The target is a peptidyl-prolyl cis-trans isomerase from Planctomycetota, or possibly one domain of it. Enzymes of this kind speed rotation about the peptide bond preceding proline.

Target sequence: MSRIWWTTCCLTIVCLLVAGCDPPSPQGKLPPNGASKEPPQVTPGPVDPDAPEEYTTTASGLKYRIRRRSEGKKPTVKSIVKVHYRGQLQDGKIFDTTYGKMGQSTQFPVTQVIPGWTEGLQLIGEGGMIELDIPADLGYGSKGAGQLIPPDADLHFLVEILEVTP

Its site is a hydrophobic pocket lined by Y85, F95, V113, I114, W117, Y140 and F157, bordered by a strand carrying T106, Q107 and F108 and by loops carrying M102, Q112 and G146.

The starting design, a 66-residue minibinder: QYYPFHPFPFLSIEEFERLARFQVRMKRKEMRRNGASPRQRLQLRRMKERHRRARRYYRKKFGLDQ

In silico complex, binder last:
Amino acid sequence: MSRIWWTTCCLTIVCLLVAGCDPPSPQGKLPPNGASKEPPQVTPGPVDPDAPEEYTTTASGLKYRIRRRSEGKKPTVKSIVKVHYRGQLQDGKIFDTTYGKMGQSTQFPVTQVIPGWTEGLQLIGEGGMIELDIPADLGYGSKGAGQLIPPDADLHFLVEILEVTP
Amino acid sequence: QYYPFHPFPFLSIEEFERLARFQVRMKRKEMRRNGASPRQRLQLRRMKERHRRARRYYRKKFGLDQ
Repeated sequence: MSRIWWTTCCLTIVCLLVAGCDPPSPQGKLPPNGASKEPPQVTPGPVDPDAPEEYTTTASGLKYRIRRRSEGKKPTVKSIVKVHYRGQLQDGKIFDTTYGKMGQSTQFPVTQVIPGWTEGLQLIGEGGMIELDIPADLGYGSKGAGQLIPPDADLHFLVEILEVTP
Repeated sequence: QYYPFHPFPFLSIEEFERLARFQVRMKRKEMRRNGASPRQRLQLRRMKERHRRARRYYRKKFGLDQ
């Protein structure tokens, strides 16, 4: 009985013993198709551990609280900002957002939004995150907006400033 | 249907169109600086699609399609 038969049998047994792990792809193709082709889920970034729970009211009646502080540039009335946001009615119904699957930031001049946003965005710097509780007279007033924002609606926004261009 | 232009208080179709053109211009400027990757091109296409949907809404609101 040749030593060759013994060696062949051992190699065959070793291959069978690895059968608990799937054999390698027969073609040696690229790694498994585990890289998702779906766009990344866009979600709000972290909140500071010491972020205040209470809202601050400004002279205009805007209410805000800082969620994440920033050392970055603060917008001015001449600035262009790029943001992520989520807007909700008082009952928690989301009427608009840039977050989620397929989420994409938006960019605009600071003065081309509702008054509560124009003021609120100037309270936090690039890289920061702010919550805004906007009374109707700093929002869409008695007219509302579209199908989702009724007359006299108070609005709640979470806003992340991604970029400030002075 | 949600419109992607909250919180913008457009009082006219002209104000909407100015912002829409501005946003495309700024995106194209970004792509020139950073390169026009496939992701950047997708983002521009989606921006224009959002503008088309919002334009339909504002034209109806201002009686321009009636």

The binder laid its N-terminal loop in the pocket and its two helices alongside. All structures and binding effects here were computed, not measured. Each design changed one binder residue in the reference, the best design up to that point.

## Design 1: L19F

L19, in the binder's first helix, packed against target F108. Predicted binding after L19F was worse than that of the reference. No reliable pose emerged, so crowding by the larger ring is only a guess.

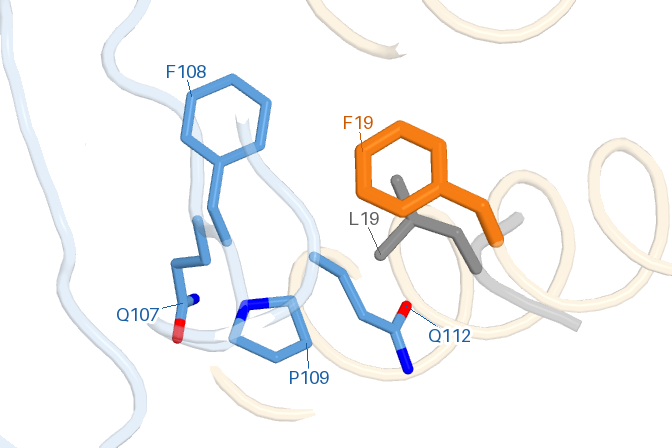
L19F near target F108 and Q112, with the old side chain gray, the new one orange and target residues blue. Only one of the repeated predictions is pictured each time, with dashes for its possible hydrogen bonds; the text follows the consensus of the predictions, so the two can differ.

## Design 2: F22L

F22, on the same helix, rested on target I80, F108 and P109. When F22L was introduced, modelled binding declined sharply. The binder could not be placed with confidence; leucine may be too small to cover this hydrophobic patch.

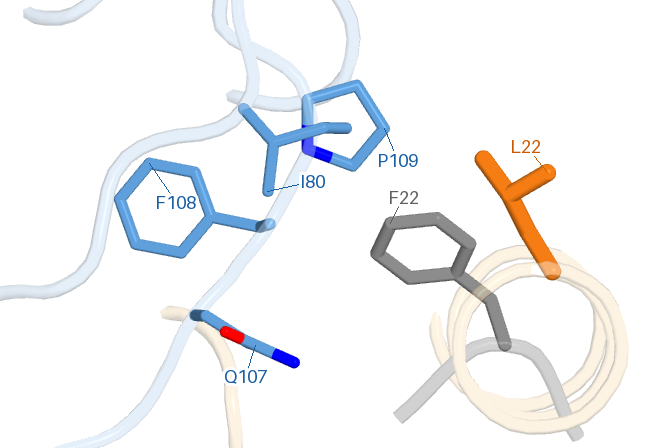
F22L beside target I80, Q107, F108 and P109.

## Design 3: P9V

P9, in the binder's loop, lay against target V113 and I114. Once P9V was in the sequence, predicted affinity was much higher, and this design became the reference. Valine kept both contacts and added backbone hydrogen bonding to target Q112, while binder F10 gained packing on Q112. The second helix lost hydrogen bonds to target M102 and Q104. Unlike proline, valine has a backbone NH to donate, which probably helped anchor the loop.

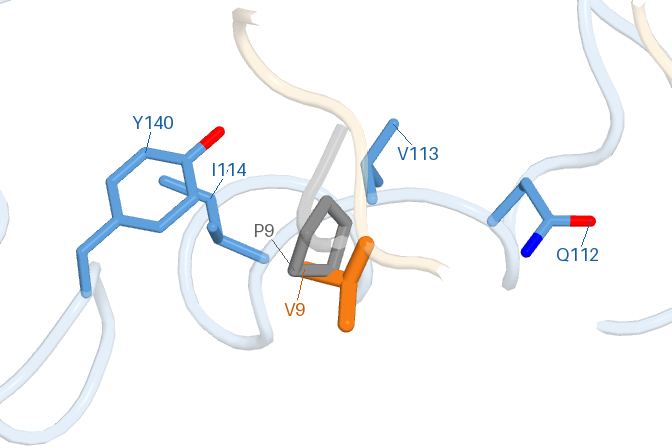
P9V with target Q112, V113, I114 and Y140.

## Design 4: E15R

E15, in the first helix, only grazed target Q112. Computed binding after E15R was weaker than that of the reference. Arginine did form a hydrogen bond to Q112, so the contacts do not explain the decline.

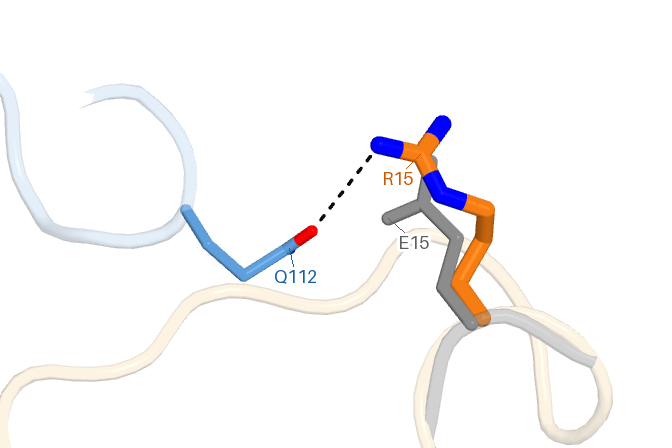
E15R next to target Q112.

## Design 5: Y57W

Y57, in the binder's second helix, sat against target G146. With Y57W introduced, predicted binding fell steeply. Tryptophan hardly reached G146, and binder V9 lost a hydrogen bond to target Q112. Tyrosine's shape may fit better against the exposed glycine backbone.

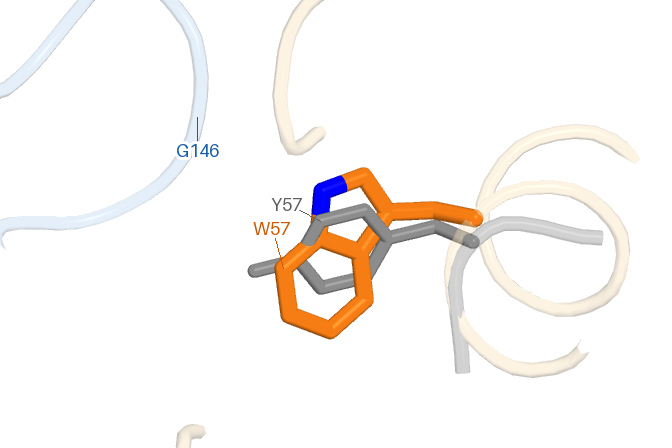
Y57W near target G146.

## Design 6: F8K

Binder loop residue F8 packed on target F108, Q112 and V113, and its backbone hydrogen-bonded to Y140. Once F8K was in place, expected affinity was far lower. Lysine kept the Y140 bond but lost F108, the pose shifted, and binder V9 lost its hydrogen bonding to Q112. A flexible, charged chain is probably a poor substitute for a ring on this nonpolar surface.

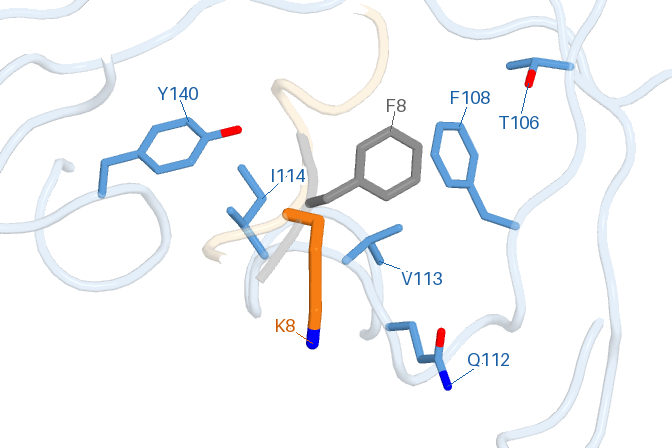
F8K among target F108, Q112, V113 and Y140.

## Design 7: E15L

Here leucine replaced the binder glutamate that brushed target Q112. Predicted binding after E15L was much worse than that of the reference. No trustworthy pose was obtained, and so light an original contact hardly accounts for the loss.

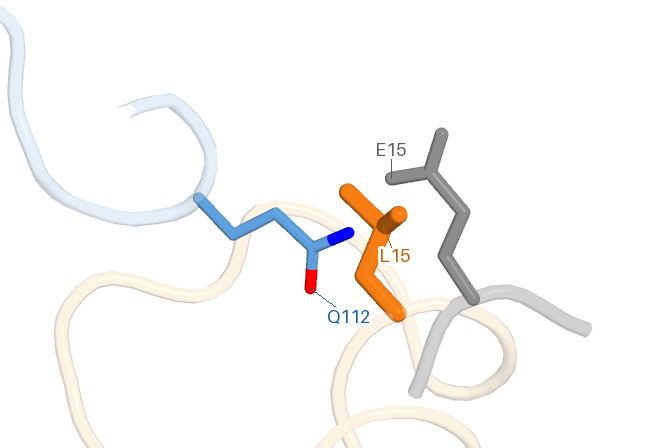
E15L beside target Q112.

## Design 8: Q1R

Q1, at the binder's N-terminus, had no lasting contact with the target. When Q1R was introduced, modelled binding held about steady, and the reference was kept. Arginine found no stable partner either, as might be expected at a free chain end.

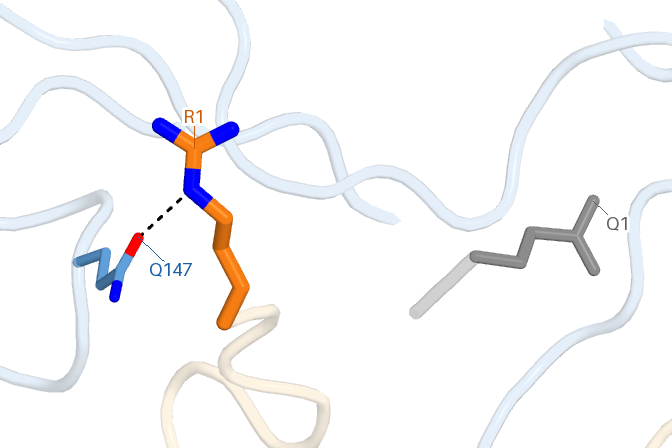
Q1R near target Q147, with the old binder laid onto the new pose.

## Design 9: F10L

F10, in the binder's loop, leaned on target Q112. Once F10L was in the sequence, computed affinity was much lower. Leucine made no steady contact, the pose moved, binder F8 lost its packing on Q112, and V9 lost a hydrogen bond to it. The ring may have braced the whole segment against that glutamine.

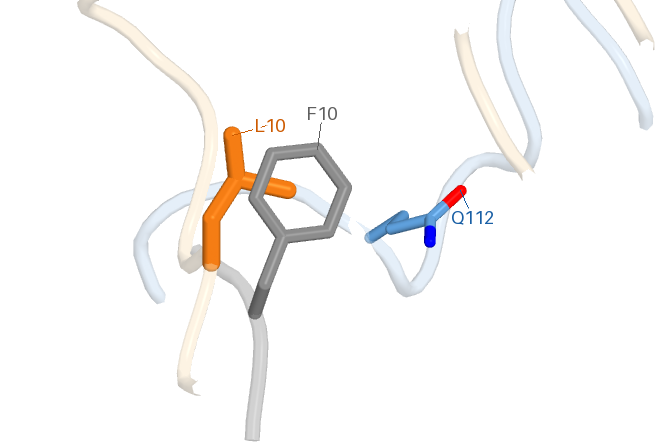
F10L next to target Q112.

## Design 10: R46S

R46, in the second helix, packed against target M102. Predicted binding after R46S was on par with that of the reference, which stayed in place. Serine made no persistent contact, suggesting that this peripheral packing contributed little.

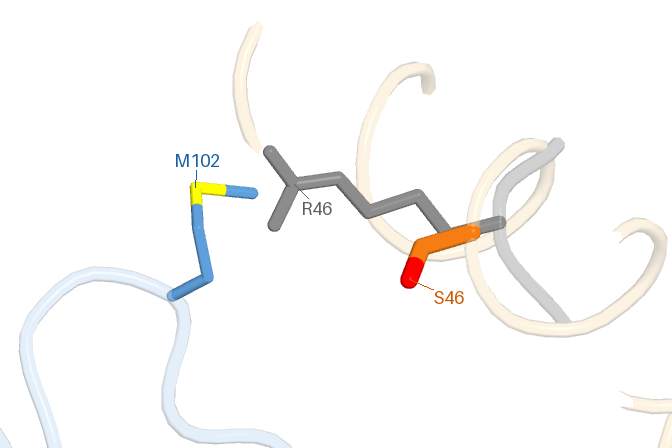
R46S near target M102.

## Design 11: Y57I

This change put isoleucine in place of the binder tyrosine resting on target G146. When Y57I was introduced, modelled binding dropped heavily. Isoleucine held no contact, the pose shifted, and binder F8 and F10 came off target Q112. As with tryptophan, losing the fit at G146 seems to have unsettled the loop as well.

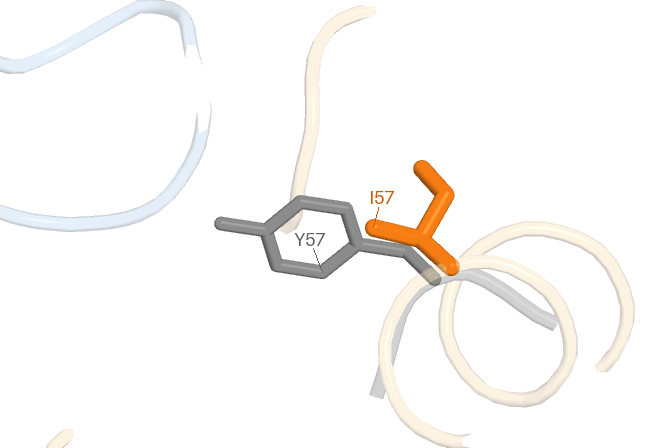
Y57I, with the old binder laid onto the new pose and no target residue close enough to draw.

## Design 12: F8T

Threonine replaced the binder ring spanning target F108, Q112 and V113. With F8T in the sequence, predicted affinity was far lower. The F108 contact and the backbone bond to Y140 survived, but packing on Q112 and V113 disappeared, along with a hydrogen bond from binder V9 to Q112. Neither threonine nor lysine covered the whole patch, which apparently calls for a broad hydrophobic side chain.

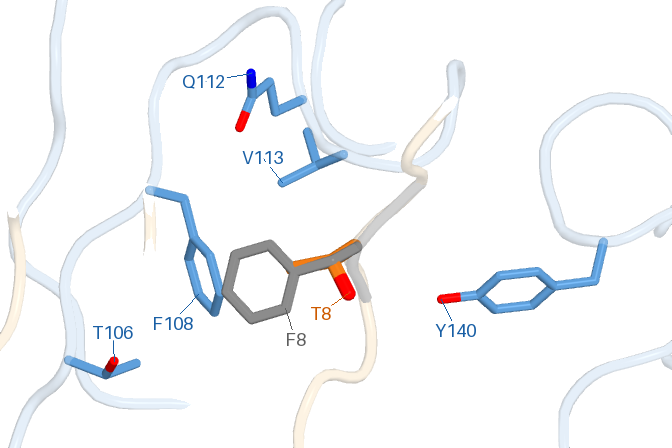
F8T among target F108, Q112, V113 and Y140.

## Design 13: E15F

Binder E15, at the fringe of target Q112, became phenylalanine. Computed binding after E15F was far poorer than that of the reference, and the pose was uncertain. Basic, aliphatic and aromatic replacements had all fared worse, hinting that the negative charge mattered.

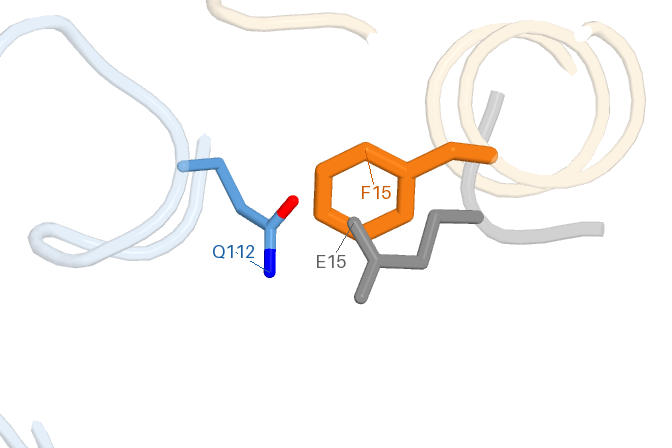
E15F beside target Q112.

## Design 14: M26F

M26, in the first helix, packed on target Q107. When M26F was introduced, predicted binding declined greatly. Phenylalanine still touched Q107, but the pose changed, perhaps because the rigid ring displaced the helix.

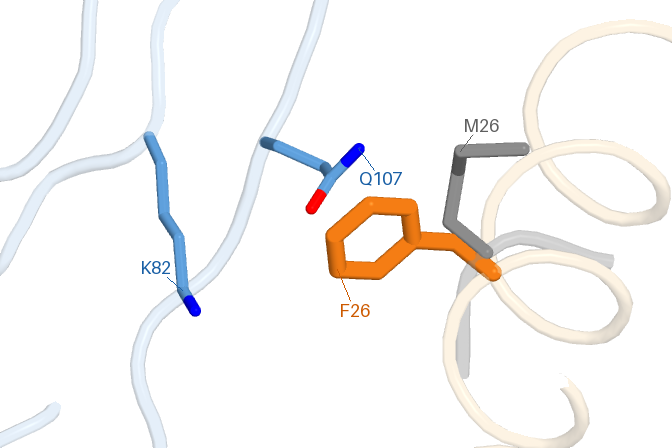
M26F with target K82 and Q107.

## Design 15: M26Q

The same binder methionine, lying on target Q107, became glutamine. Once M26Q was in the sequence, expected affinity was higher, and this design became the reference. Glutamine scarcely touched Q107, while binder Q1, Y2 and Y3 gained contacts with target Q147, L148 and A145, respectively. A flexible polar side chain may let the binder settle better, though the local contacts do not explain the gain.

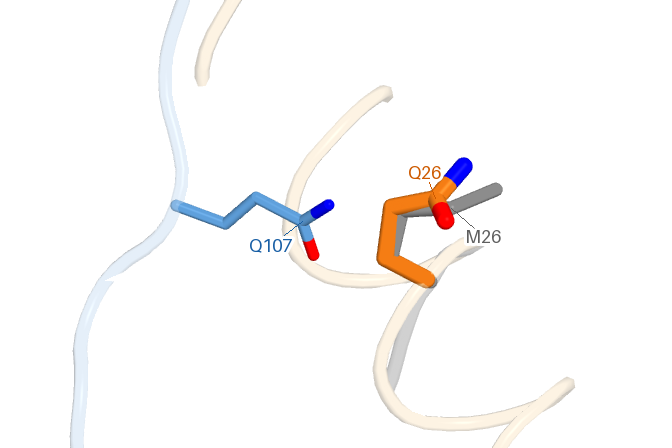
M26Q next to target Q107.

## Design 16: H6L

Binder loop residue H6 packed on target F95, Y140 and I149, with a backbone hydrogen bond to Y85. Predicted binding after H6L was better than that of the reference, so the change was carried forward. Leucine kept these contacts and added target L148. Binder P4 now packed on target A145 and G146, while Y2 and Y3 lost contacts. This greasy wall probably suits leucine better than polar histidine.

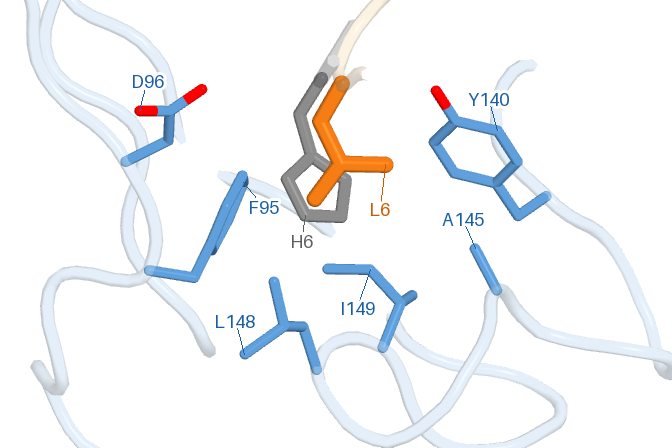
H6L amid target F95, Y140, L148 and I149.

## Design 17: E15L

In the updated reference, binder E15 hydrogen-bonded to target Q112. When E15L was introduced here, modelled binding again fell sharply, with no dependable pose. Leucine cannot make that bond, but the same change had been costly before the bond formed, so this is unlikely to be the whole reason.

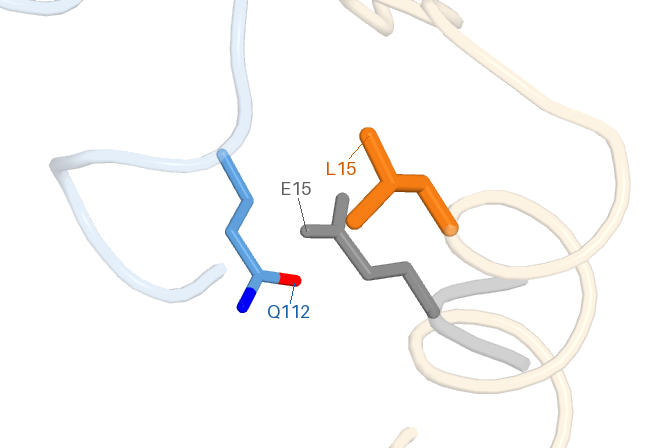
E15L near target Q112 in the updated reference.

## The overall best design

The best design was design 16, carrying P9V+M26Q+H6L. It had a confidently modelled interface and was predicted to bind far better than the start.

Final sequence: QYYPFLPFVFLSIEEFERLARFQVRQKRKEMRRNGASPRQRLQLRRMKERHRRARRYYRKKFGLDQ

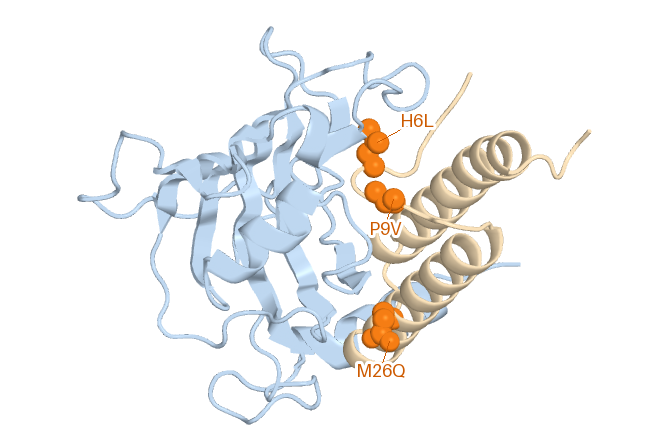
The final complex, with the target pale blue, the binder pale orange and the side chains that differ from the start as orange spheres.

## What this target wants

The predictions favor an interface built on binder positions 6 to 10. Leucine suits position 6, against target F95, L148 and I149. P7, never varied, sits among target Y85, W117 and F157. Phenylalanine is preferred at 8 and 10, flanking a valine at 9 whose backbone can pair with target Q112.

On the helices, the predictions favor glutamate at 15 near target Q112, leucine at 19 against F108, phenylalanine at 22 against I80, glutamine at 26 beside Q107, and tyrosine at 57 on G146. Binder positions 1 and 46 each tolerated the change tried.

They argue against giving up the rings at binder positions 8, 10 and 22, adding rings at 19 or 26, and replacing E15 or Y57, even when the substitute offers a new hydrogen bond or a larger surface.